Antibody Fv variants against a bacterial four-helix bundle protein

A glutamate sits where a short loop of the target, a bacterial four-helix bundle protein, runs into a helix, and the starting antibody Fv is modelled around it. All structures and binding changes described here are computed, not measured.

Target sequence: MRDFRSLDVWRKSHALTLQIHRLTEAFPKAESAGLGGTMRRWSANMTMKIAEACGRDTPFDYVASLRQSRGFATELEYQLLLARDLTFLVEGSYDPIQNDLVEVRKMLTGLIRSQAV

Starting Fv: VH: DVQLQESGPSLVKPSQTLSLTCSVTGDSITDEDWSWIRKFPGNRLEYMGYVNYIGATYYNPSLKSRISITRDTSKNQYYLDLNSVTTEDTATYYCANLGRGYWGQGTLVTVSA VL: DIVLTQSPATLSVTPGNSVSLSCRASQSVGSALHWYQQKSHESPRLLIKAATNLLSGIPSRFSGSGSGTDFTLSINSVETEDFGMYFCQQSFIYPITFGGGTKLEIK

Here is the predicted structure of the unmutated complex.
């Protein structure tokens, strides 16, 4: 039985999701509903797919859900870069958030590889 | 050994445009974000805006449409233009890279008739 | 805009003693709070990034703590070179804002 609350990757992913929600509320009003909304949805989906993986019956299905989480993490990386390039992110705030997101992606990769499929 | 140096007039008349240059040495401006900050009499600091590494800008709404920040990568310089100045724009102006903590020495600009 | 309130406005201290400077934000900035020192006729110098991260070259007697709305800069065993102005700055949302400063002066 897997409890998603016991996974470090879930804890870090959940914290990042909360951070994205707070950050994107500060975007210009129209952009908060646009790109900001997309970033909130993708960060939440990244975290939800980790929880979904913990509910799967087989190692194959566990890995499949983790791969979907990593897919959302990768797309979120692009969305964060786009927000930086459009000046929606405060000067100097991109690198710390990007580093946390890359760490989540690395943790997901390690979990996937540990299943030796 | 990154250095930033502000240059421009120390006195500007009301209703004119304040124009300042930041010269950057020891690194290229093309890969970094560059900002302008000013310090009013009484030690209040105000973030004015920046130009990012691809040339896009953000301006503090308090300056509305009066501000323009541009760059010239061939000269390794970026610029501040502040239109329609009043005596309330008297301040020490700094160029900076806030992400890395680099600041120029500051230049005092007085707006007076 | 996020207002950063620094207290006290002036802090008088005898060298060798320790001090704490406060910065309070009008809403949460997470850990996106930075500390600067500015001496007379000098530009601001970044001391602490992201609430707790001491920059390279800054003496270890400086430390930062806090998150959310309440932040503290601590100086253990103040030296004569530490006197001057100290500002906090938030980078959580635009516009970037600064605190009003704390003047650290010799008692």
């Amino acid at each position: 039985m897997r409890d998603f609350r016991s996974l470090d990757v879930w804890r870090k992913s959940h914290a990042l999701t909360l951070q994205i929600h707070r950050l994107t509320e500060a975007f210009p009003k129209a952009e908060s509903a646009g790109l900001g909304g997309t970033m909130r949805r993708w960060s939440a989906n990244m975290t939800m797919k980790i929880a979904e993986a913990c509910g799967r019956d087989t190692p194959f299905d566990y890995v499949a859900s983790l791969r979907q989480s990593r897919g959302f993490a990768t797309e979120l990386e692009y969305q964060l870069l786009l927000a930086r390039d459009l000046t929606f992110l405060v000067e100097g705030s991109y690198d710390p958030i990007q580093n946390d997101l890359v760490e989540v992606r690395k943790m997901l990769t390690g979990l996937i590889r540990s299943q030796a499929v | 050994d990154v250095q930033l140096q502000e240059s421009g007039p120390s006195l500007v008349k009301p209703s004119q445009t304040l124009s300042l240059t930041c010269s950057v040495t020891g690194d290229s401006i093309t890969d970094e974000d560059w900002s302008w900050i000013r310090k009013f009499p009484g030690n209040r600091l105000e973030y004015m805006g920046y130009v990012n590494y691809i040339g896009a800008t953000y301006y503090n709404p308090s300056l509305k449409s009066r501000i323009s920040i541009t760059r010239d990568t061939s000269k390794n310089q970026y610029y501040l233009d502040l239109n329609s100045v009043t005596t309330e724009d008297t301040a020490t102006y700094y160029c900076a890279n806030l992400g890395r903590g680099y600041w120029g020495q500051g230049t005092l600009v007085t707006v007076s008739a | 805009d996020i207002v950063l309130t620094q207290s006290p406005a002036t802090l008088s201290v005898t060298p060798g003693n320790s001090v704490s400077l406060s910065c309070r934000a009008s809403q949460s900035v997470g850990s996106a709070l930075h500390w600067y020192q500015q001496k007379s006729h000098e530009s601001p110098r970044l001391l602490i990034k992201a609430a707790t991260n001491l920059l390279s070259g800054i003496p270890s007697r400086f430390s930062g703590s806090g998150s959310g709305t309440d932040f503290t800069l601590s100086i253990n065993s103040v030296e004569t070179e530490d006197f001057g102005m100290y500002f906090c700055q938030q980078s959580f949302i635009y516009p970037i804002t600064f605190g009003g400063g704390t003047k650290l002066e010799i008692k």

H: and L: mark the binder's heavy and light chains, each numbered sequentially; unprefixed residues belong to the target. The glutamate, Glu91, initially meets H:Asp33, H:Tyr47, H:Tyr50, H:Leu98 and L:Tyr94. CDR-H2 covers Asp85 and Thr87, H:Asp33 forms a salt bridge with Arg84, and CDR-L3 lies against Ala26, Leu89 and Val90. Each variant is built on and compared with the current lead, initially this Fv.

1. The predicted effect of H:p.Ile54His on binding is detrimental. The CDR-H2 isoleucine rests against Asp85, whereas the histidine variant cannot be placed reliably. An aliphatic side chain may fit here better than a polar ring.

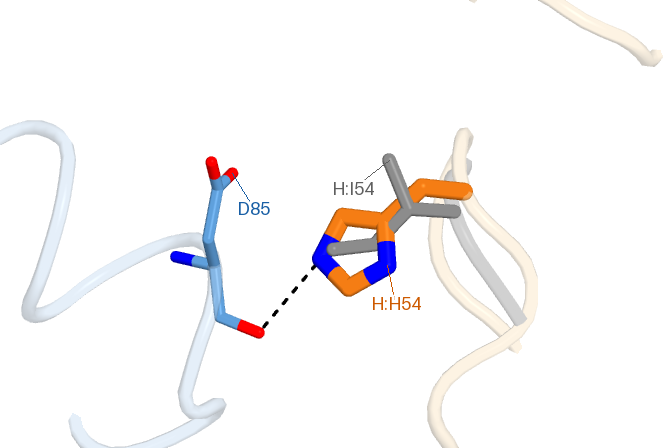
H:p.Ile54His beside Asp85, with the old side chain gray, the new one orange and target residues blue. The close-ups each come from a single predicted structure, whose polar contacts are dashed; the text follows the consensus of the predictions, so the two can differ.

2. With H:p.Asn52Gln, the modelled interaction is undermined. The CDR-H2 asparagine only grazes Arg84, Asp85 and Thr87, and glutamine yields no dependable pose. The amide is unchanged, so the extra length is the likely problem.

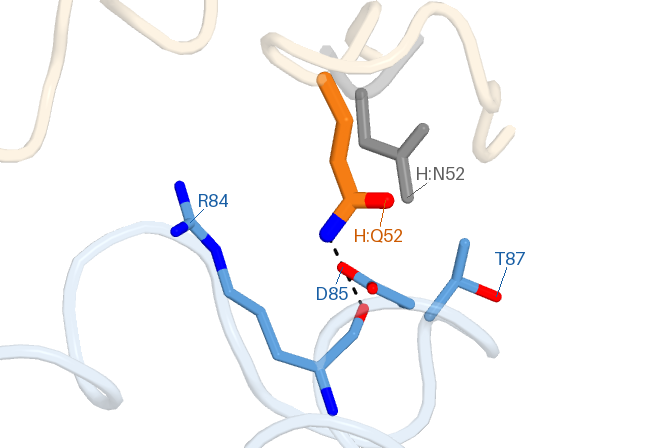
H:p.Asn52Gln near Arg84, Asp85 and Thr87.

3. Carrying H:p.Tyr58His, the Fv is expected to bind about as before. Both rings make only marginal contact with Thr87, suggesting that this CDR-H2 position contributes little in the starting pose. The lead is unchanged.

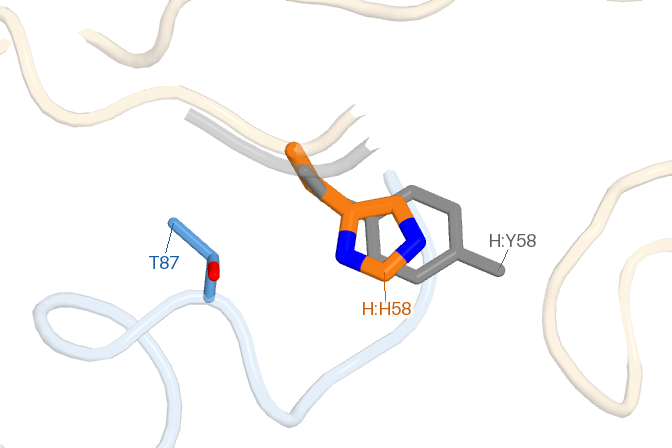
H:p.Tyr58His near Thr87.

4. The outcome of L:p.Ser91Asp is a predicted gain in binding. The CDR-L3 serine merely brushes Val90, while aspartate hydrogen-bonds to the Gly92 backbone through both main chain and side chain. Gly92 lies in the first turn of a helix, where free backbone NH groups generally welcome a carboxylate. New contacts join H:Tyr58 to Thr87, L:Ala32 to Gly92 and, by a backbone hydrogen bond, L:Phe92 to Ser93. Meanwhile Glu91 loses its hydrogen bond from H:Tyr47 and its packing with H:Asp33 and H:Tyr50. This variant becomes the current lead.

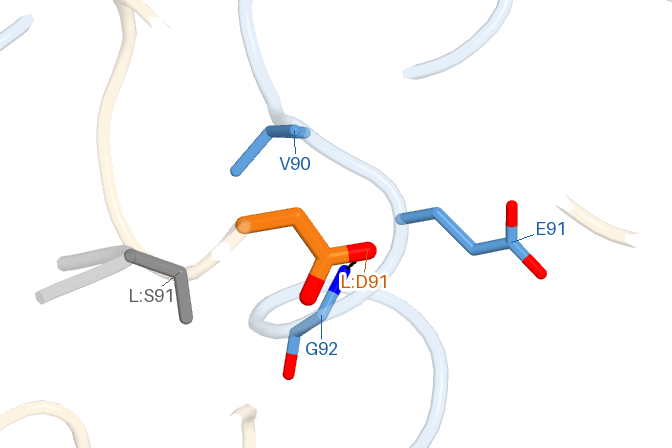
L:p.Ser91Asp with Val90, Glu91 and Gly92.

5. The binder bearing H:p.Tyr50Leu is predicted to hold the target better than the current lead. Tyrosine lies against Thr87, which the smaller leucine hardly reaches. The contacts do not explain the gain, though less bulk may let CDR-H2 settle more easily. The mutation is carried forward.

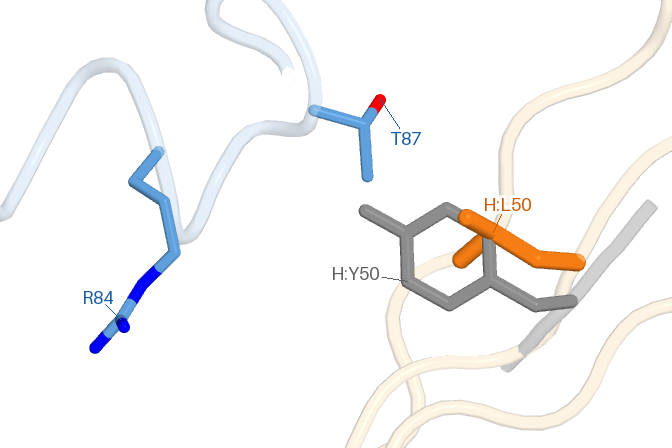
H:p.Tyr50Leu near Arg84 and Thr87.

6. Under H:p.Gly99Ala + L:p.Asp91Ser, computed affinity goes down. In CDR-H3, glycine and alanine alike only skim Glu91. The restored serine gives up both hydrogen bonds to Gly92 and stays loosely near Val90, Gly92 and Ser93. That loss fits variant 4, although alanine may also contribute.

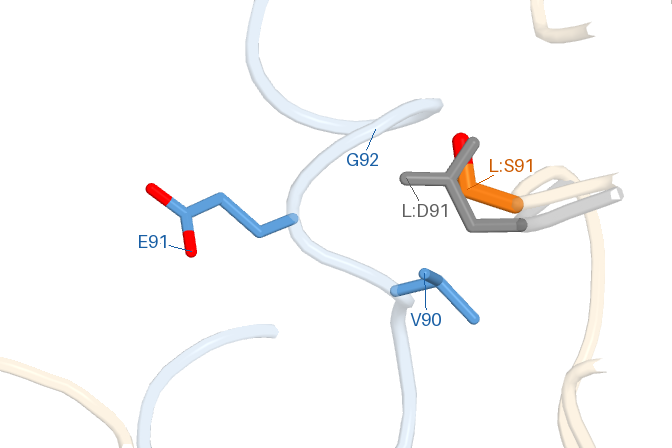
L:p.Asp91Ser with Val90, Glu91 and Gly92.

7. The predicted effect of L:p.Asp91Leu + L:p.Ile96Phe is strongly detrimental. The lead's hydrogen bonds to Gly92 and the contact of L:Ile96 with Val90 give way to an unreliable model. Leucine lacks a side-chain hydrogen-bond acceptor and phenylalanine may crowd Val90, but their effects cannot be separated.

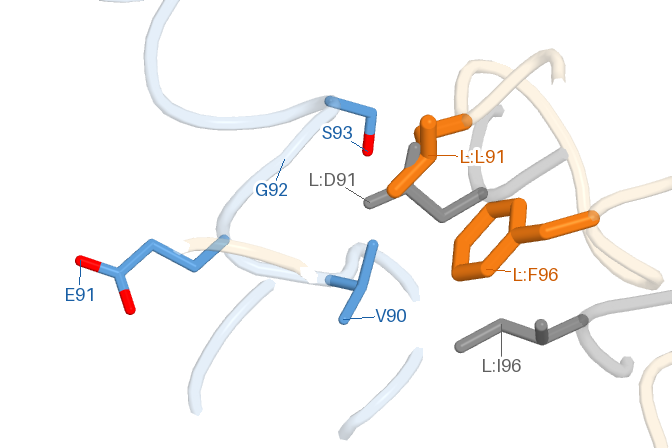
L:p.Asp91Leu + L:p.Ile96Phe with Val90, Glu91, Gly92 and Ser93.

8. With L:p.Asp91Glu + L:p.Phe92Tyr, the modelled interaction is reinforced. Glutamate keeps the negative charge but trades the Gly92 hydrogen bonds for packing along Val90, Glu91 and Gly92. Tyrosine retains phenylalanine's contact with Leu23 and backbone hydrogen bond to Ser93, while losing the packing against Arg22 and Ser93. Broader coverage by glutamate may help, but neither mutation can be credited alone. Both enter the current lead.

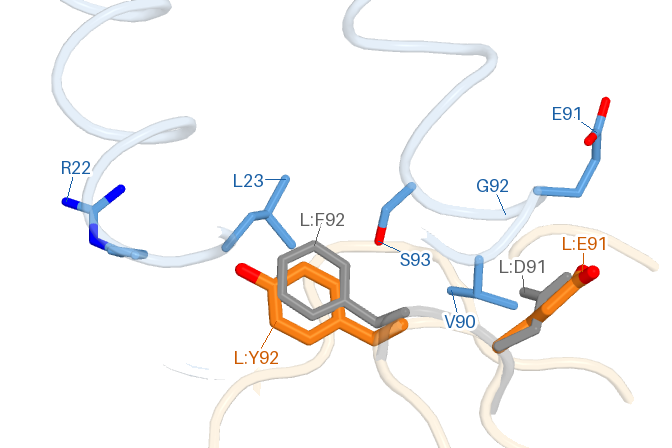
L:p.Asp91Glu + L:p.Phe92Tyr with Arg22, Leu23 and Val90 to Ser93.

9. Carrying H:p.Ile54Val + L:p.Ala32Glu, the Fv is expected to bind far less readily. The shorter valine keeps little of isoleucine's contact with Asp85. In CDR-L1, glutamate presses against Gly92, which alanine only grazes. The pose shifts and L:Tyr94 loses Phe88. Weaker CDR-H2 packing, or crowding by a second acid near L:Glu91, could be responsible.

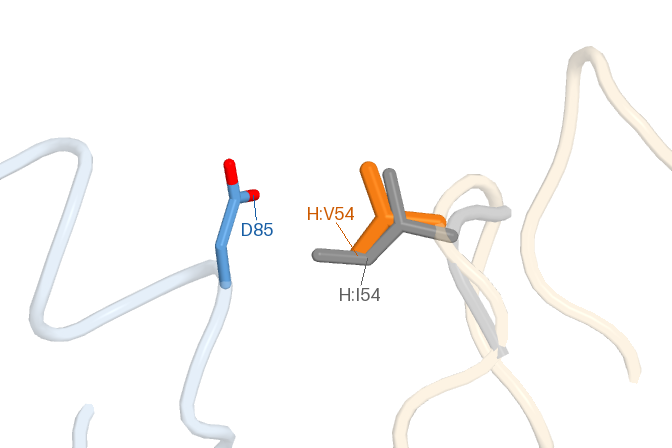
H:p.Ile54Val beside Asp85.

10. The outcome of H:p.Tyr58Leu is a large predicted loss of binding. Leucine still contacts Thr87, but the backbone hydrogen bond from H:Thr57 to Thr87 disappears, as does the contact of L:Tyr94 with Phe88. The ring probably supports these neighbors. The tolerated histidine of variant 3 is also a ring, and was tested before this position engaged Thr87 closely.

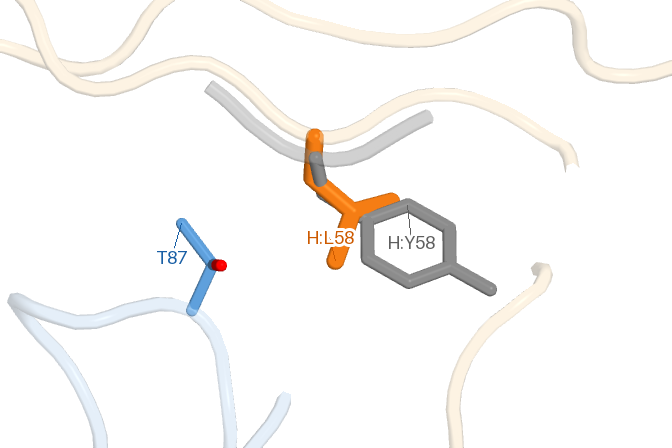
H:p.Tyr58Leu beside Thr87.

11. The binder bearing L:p.Ile93Val + L:p.Ile96Gly is predicted to hold the target far worse than the current lead. Valine preserves the contact with Ala26, but glycine has no side chain to cover Val90, and L:Glu91 loses its packing with Gly92. The lost hydrophobic contact is the likelier cause.

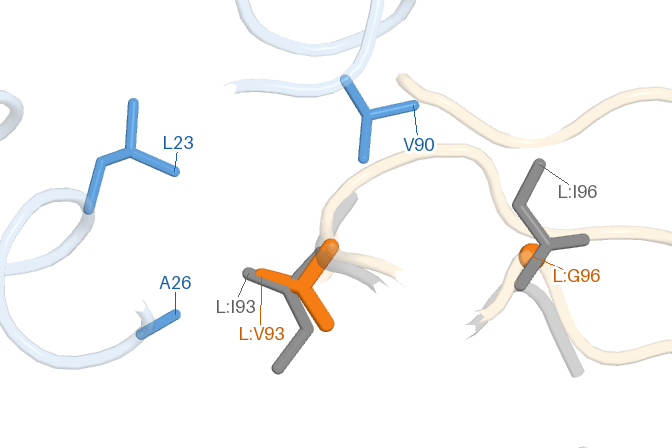
L:p.Ile93Val + L:p.Ile96Gly with Leu23, Ala26 and Val90.

12. Under H:p.Tyr53Asn + L:p.Tyr94Phe, computed affinity falls. H:Tyr53 hydrogen-bonds to Arg84 and Asp85 and lies against the latter; asparagine keeps only the Arg84 bond. L:Phe94 retains Thr87 and Val90 but loses Phe88. A regained salt bridge between H:Asp33 and Arg84 evidently does not compensate, and either mutation could account for the decline.

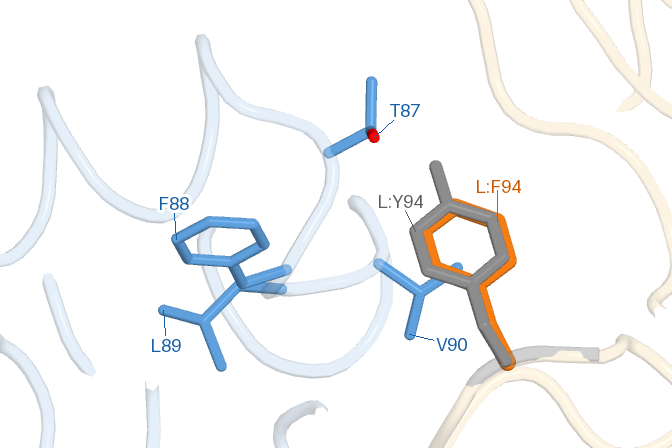
L:p.Tyr94Phe with Thr87, Phe88, Leu89 and Val90.

13. The predicted effect of L:p.Ile93Leu is neutral. Leucine covers Ala26 as isoleucine does, and L:Glu91 gains a main-chain hydrogen bond with Gly92. The small target alanine seems to accept either shape. The lead keeps isoleucine.

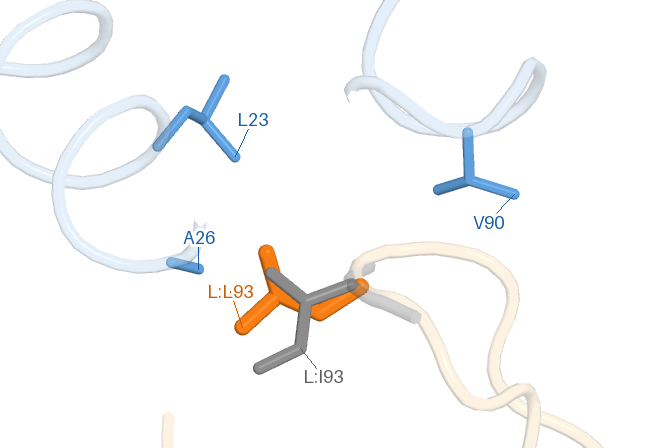
L:p.Ile93Leu with Leu23, Ala26 and Val90.

14. With H:p.Asp33Leu + L:p.Tyr92His, the modelled interaction is severely undermined. In CDR-H1, leucine replaces a like-charge approach to Glu91 with packing. Histidine keeps the backbone bond to Ser93 and adds another hydrogen bond to it, but leaves Leu23. L:Glu91 also gains a main-chain bond with Ser93. These apparent gains may be outweighed by uncovering Leu23 or by removing an acid that can pair with Arg84.

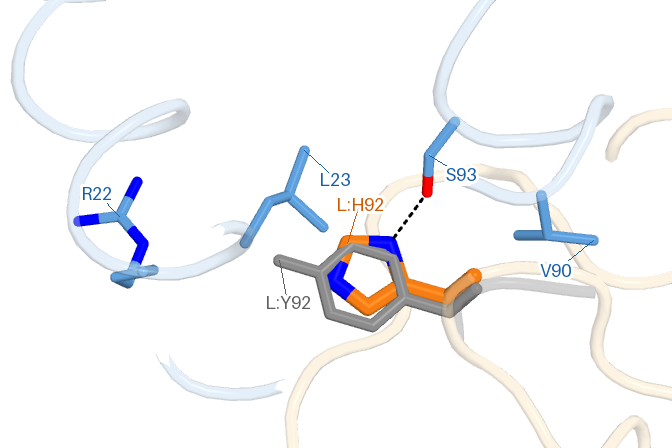
L:p.Tyr92His with Arg22, Leu23, Val90 and Ser93.

15. Carrying H:p.Tyr53Asn + H:p.Tyr58Trp, the Fv is expected to bind less readily. Asparagine now scarcely reaches Arg84 and Asp85, losing tyrosine's hydrogen bonds. Tryptophan stays against Thr87, yet the H:Thr57 bond to Thr87 and the L:Tyr94 contact with Phe88 vanish, as in variant 10. Both mutations may contribute.

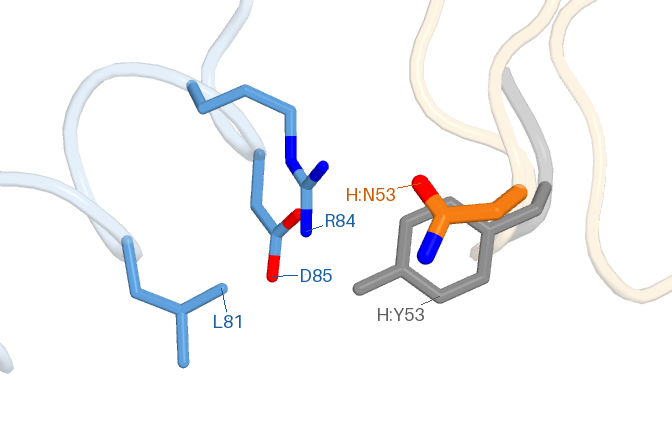
H:p.Tyr53Asn with Leu81, Arg84 and Asp85.

16. The outcome of L:p.Glu91Thr + L:p.Ile93Val is a predicted loss of binding. Valine again maintains the Ala26 contact. Threonine, short and uncharged like serine, exchanges glutamate's packing along Val90 to Gly92 for faint contacts with Val90, Gly92 and Ser93, and is the more probable cause.

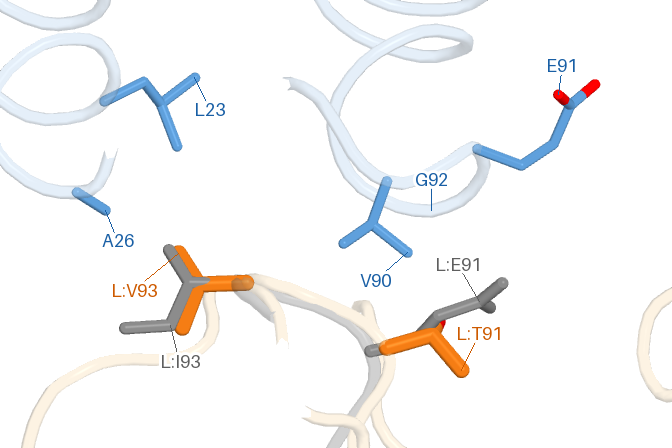
L:p.Glu91Thr + L:p.Ile93Val with Leu23, Ala26, Val90, Glu91 and Gly92.

17. The binder bearing L:p.Ile93Val is predicted to hold the target about as well as the current lead, which is retained. Ala26 stays covered, and L:Glu91 gains a main-chain hydrogen bond with Ser93. Since valine alone is tolerated, the losses in variants 11 and 16 point to L:p.Ile96Gly and L:p.Glu91Thr.

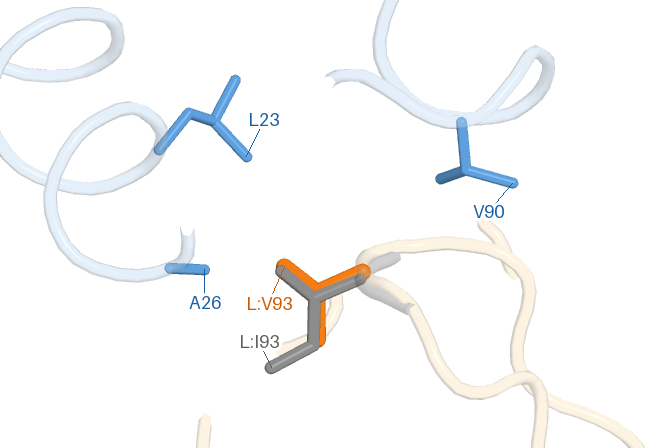
L:p.Ile93Val with Leu23, Ala26 and Val90.

The best design is variant 8, which differs from the start by H:p.Tyr50Leu + L:p.Ser91Glu + L:p.Phe92Tyr. It is predicted to bind far better than the starting Fv, with moderate confidence in the modelled interface.

Final Fv: VH: DVQLQESGPSLVKPSQTLSLTCSVTGDSITDEDWSWIRKFPGNRLEYMGLVNYIGATYYNPSLKSRISITRDTSKNQYYLDLNSVTTEDTATYYCANLGRGYWGQGTLVTVSA VL: DIVLTQSPATLSVTPGNSVSLSCRASQSVGSALHWYQQKSHESPRLLIKAATNLLSGIPSRFSGSGSGTDFTLSINSVETEDFGMYFCQQEYIYPITFGGGTKLEIK

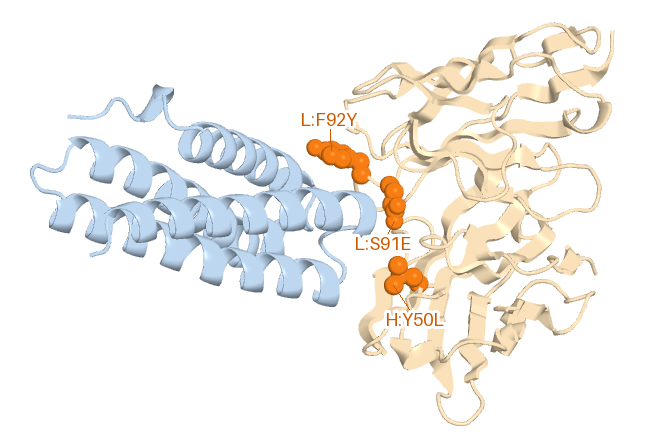
The final complex, with the target pale blue, the binder pale orange and the side chains that differ from the start as orange spheres.

Against this target, the predictions favor an interface carried by CDR-L3 and CDR-H2. In the light chain they favor an acid at L:91 beside the helix start at Gly92, and isoleucine at L:96 against Val90. Ala26 accepts isoleucine, leucine or valine at L:93. Paired mutations suggest, less firmly, keeping a large aromatic at L:92 over Leu23 and tyrosine at L:94 along Thr87, Phe88 and Val90.

In the heavy chain they favor asparagine at H:52 and isoleucine at H:54 against Asp85, tyrosine at H:58 against Thr87, and leucine over tyrosine at H:50. Tyrosine at H:53, bonded to Arg84 and Asp85, also appears preferable, though it is only ever replaced in pairs.

The predictions disfavor glutamine at H:52, histidine at H:54, leucine at H:58, an uncharged residue at L:91 and glycine at L:96. The combinations containing L:Glu32, L:Phe96 or H:Leu33 are also best avoided, although the individual roles of these residues remain unresolved.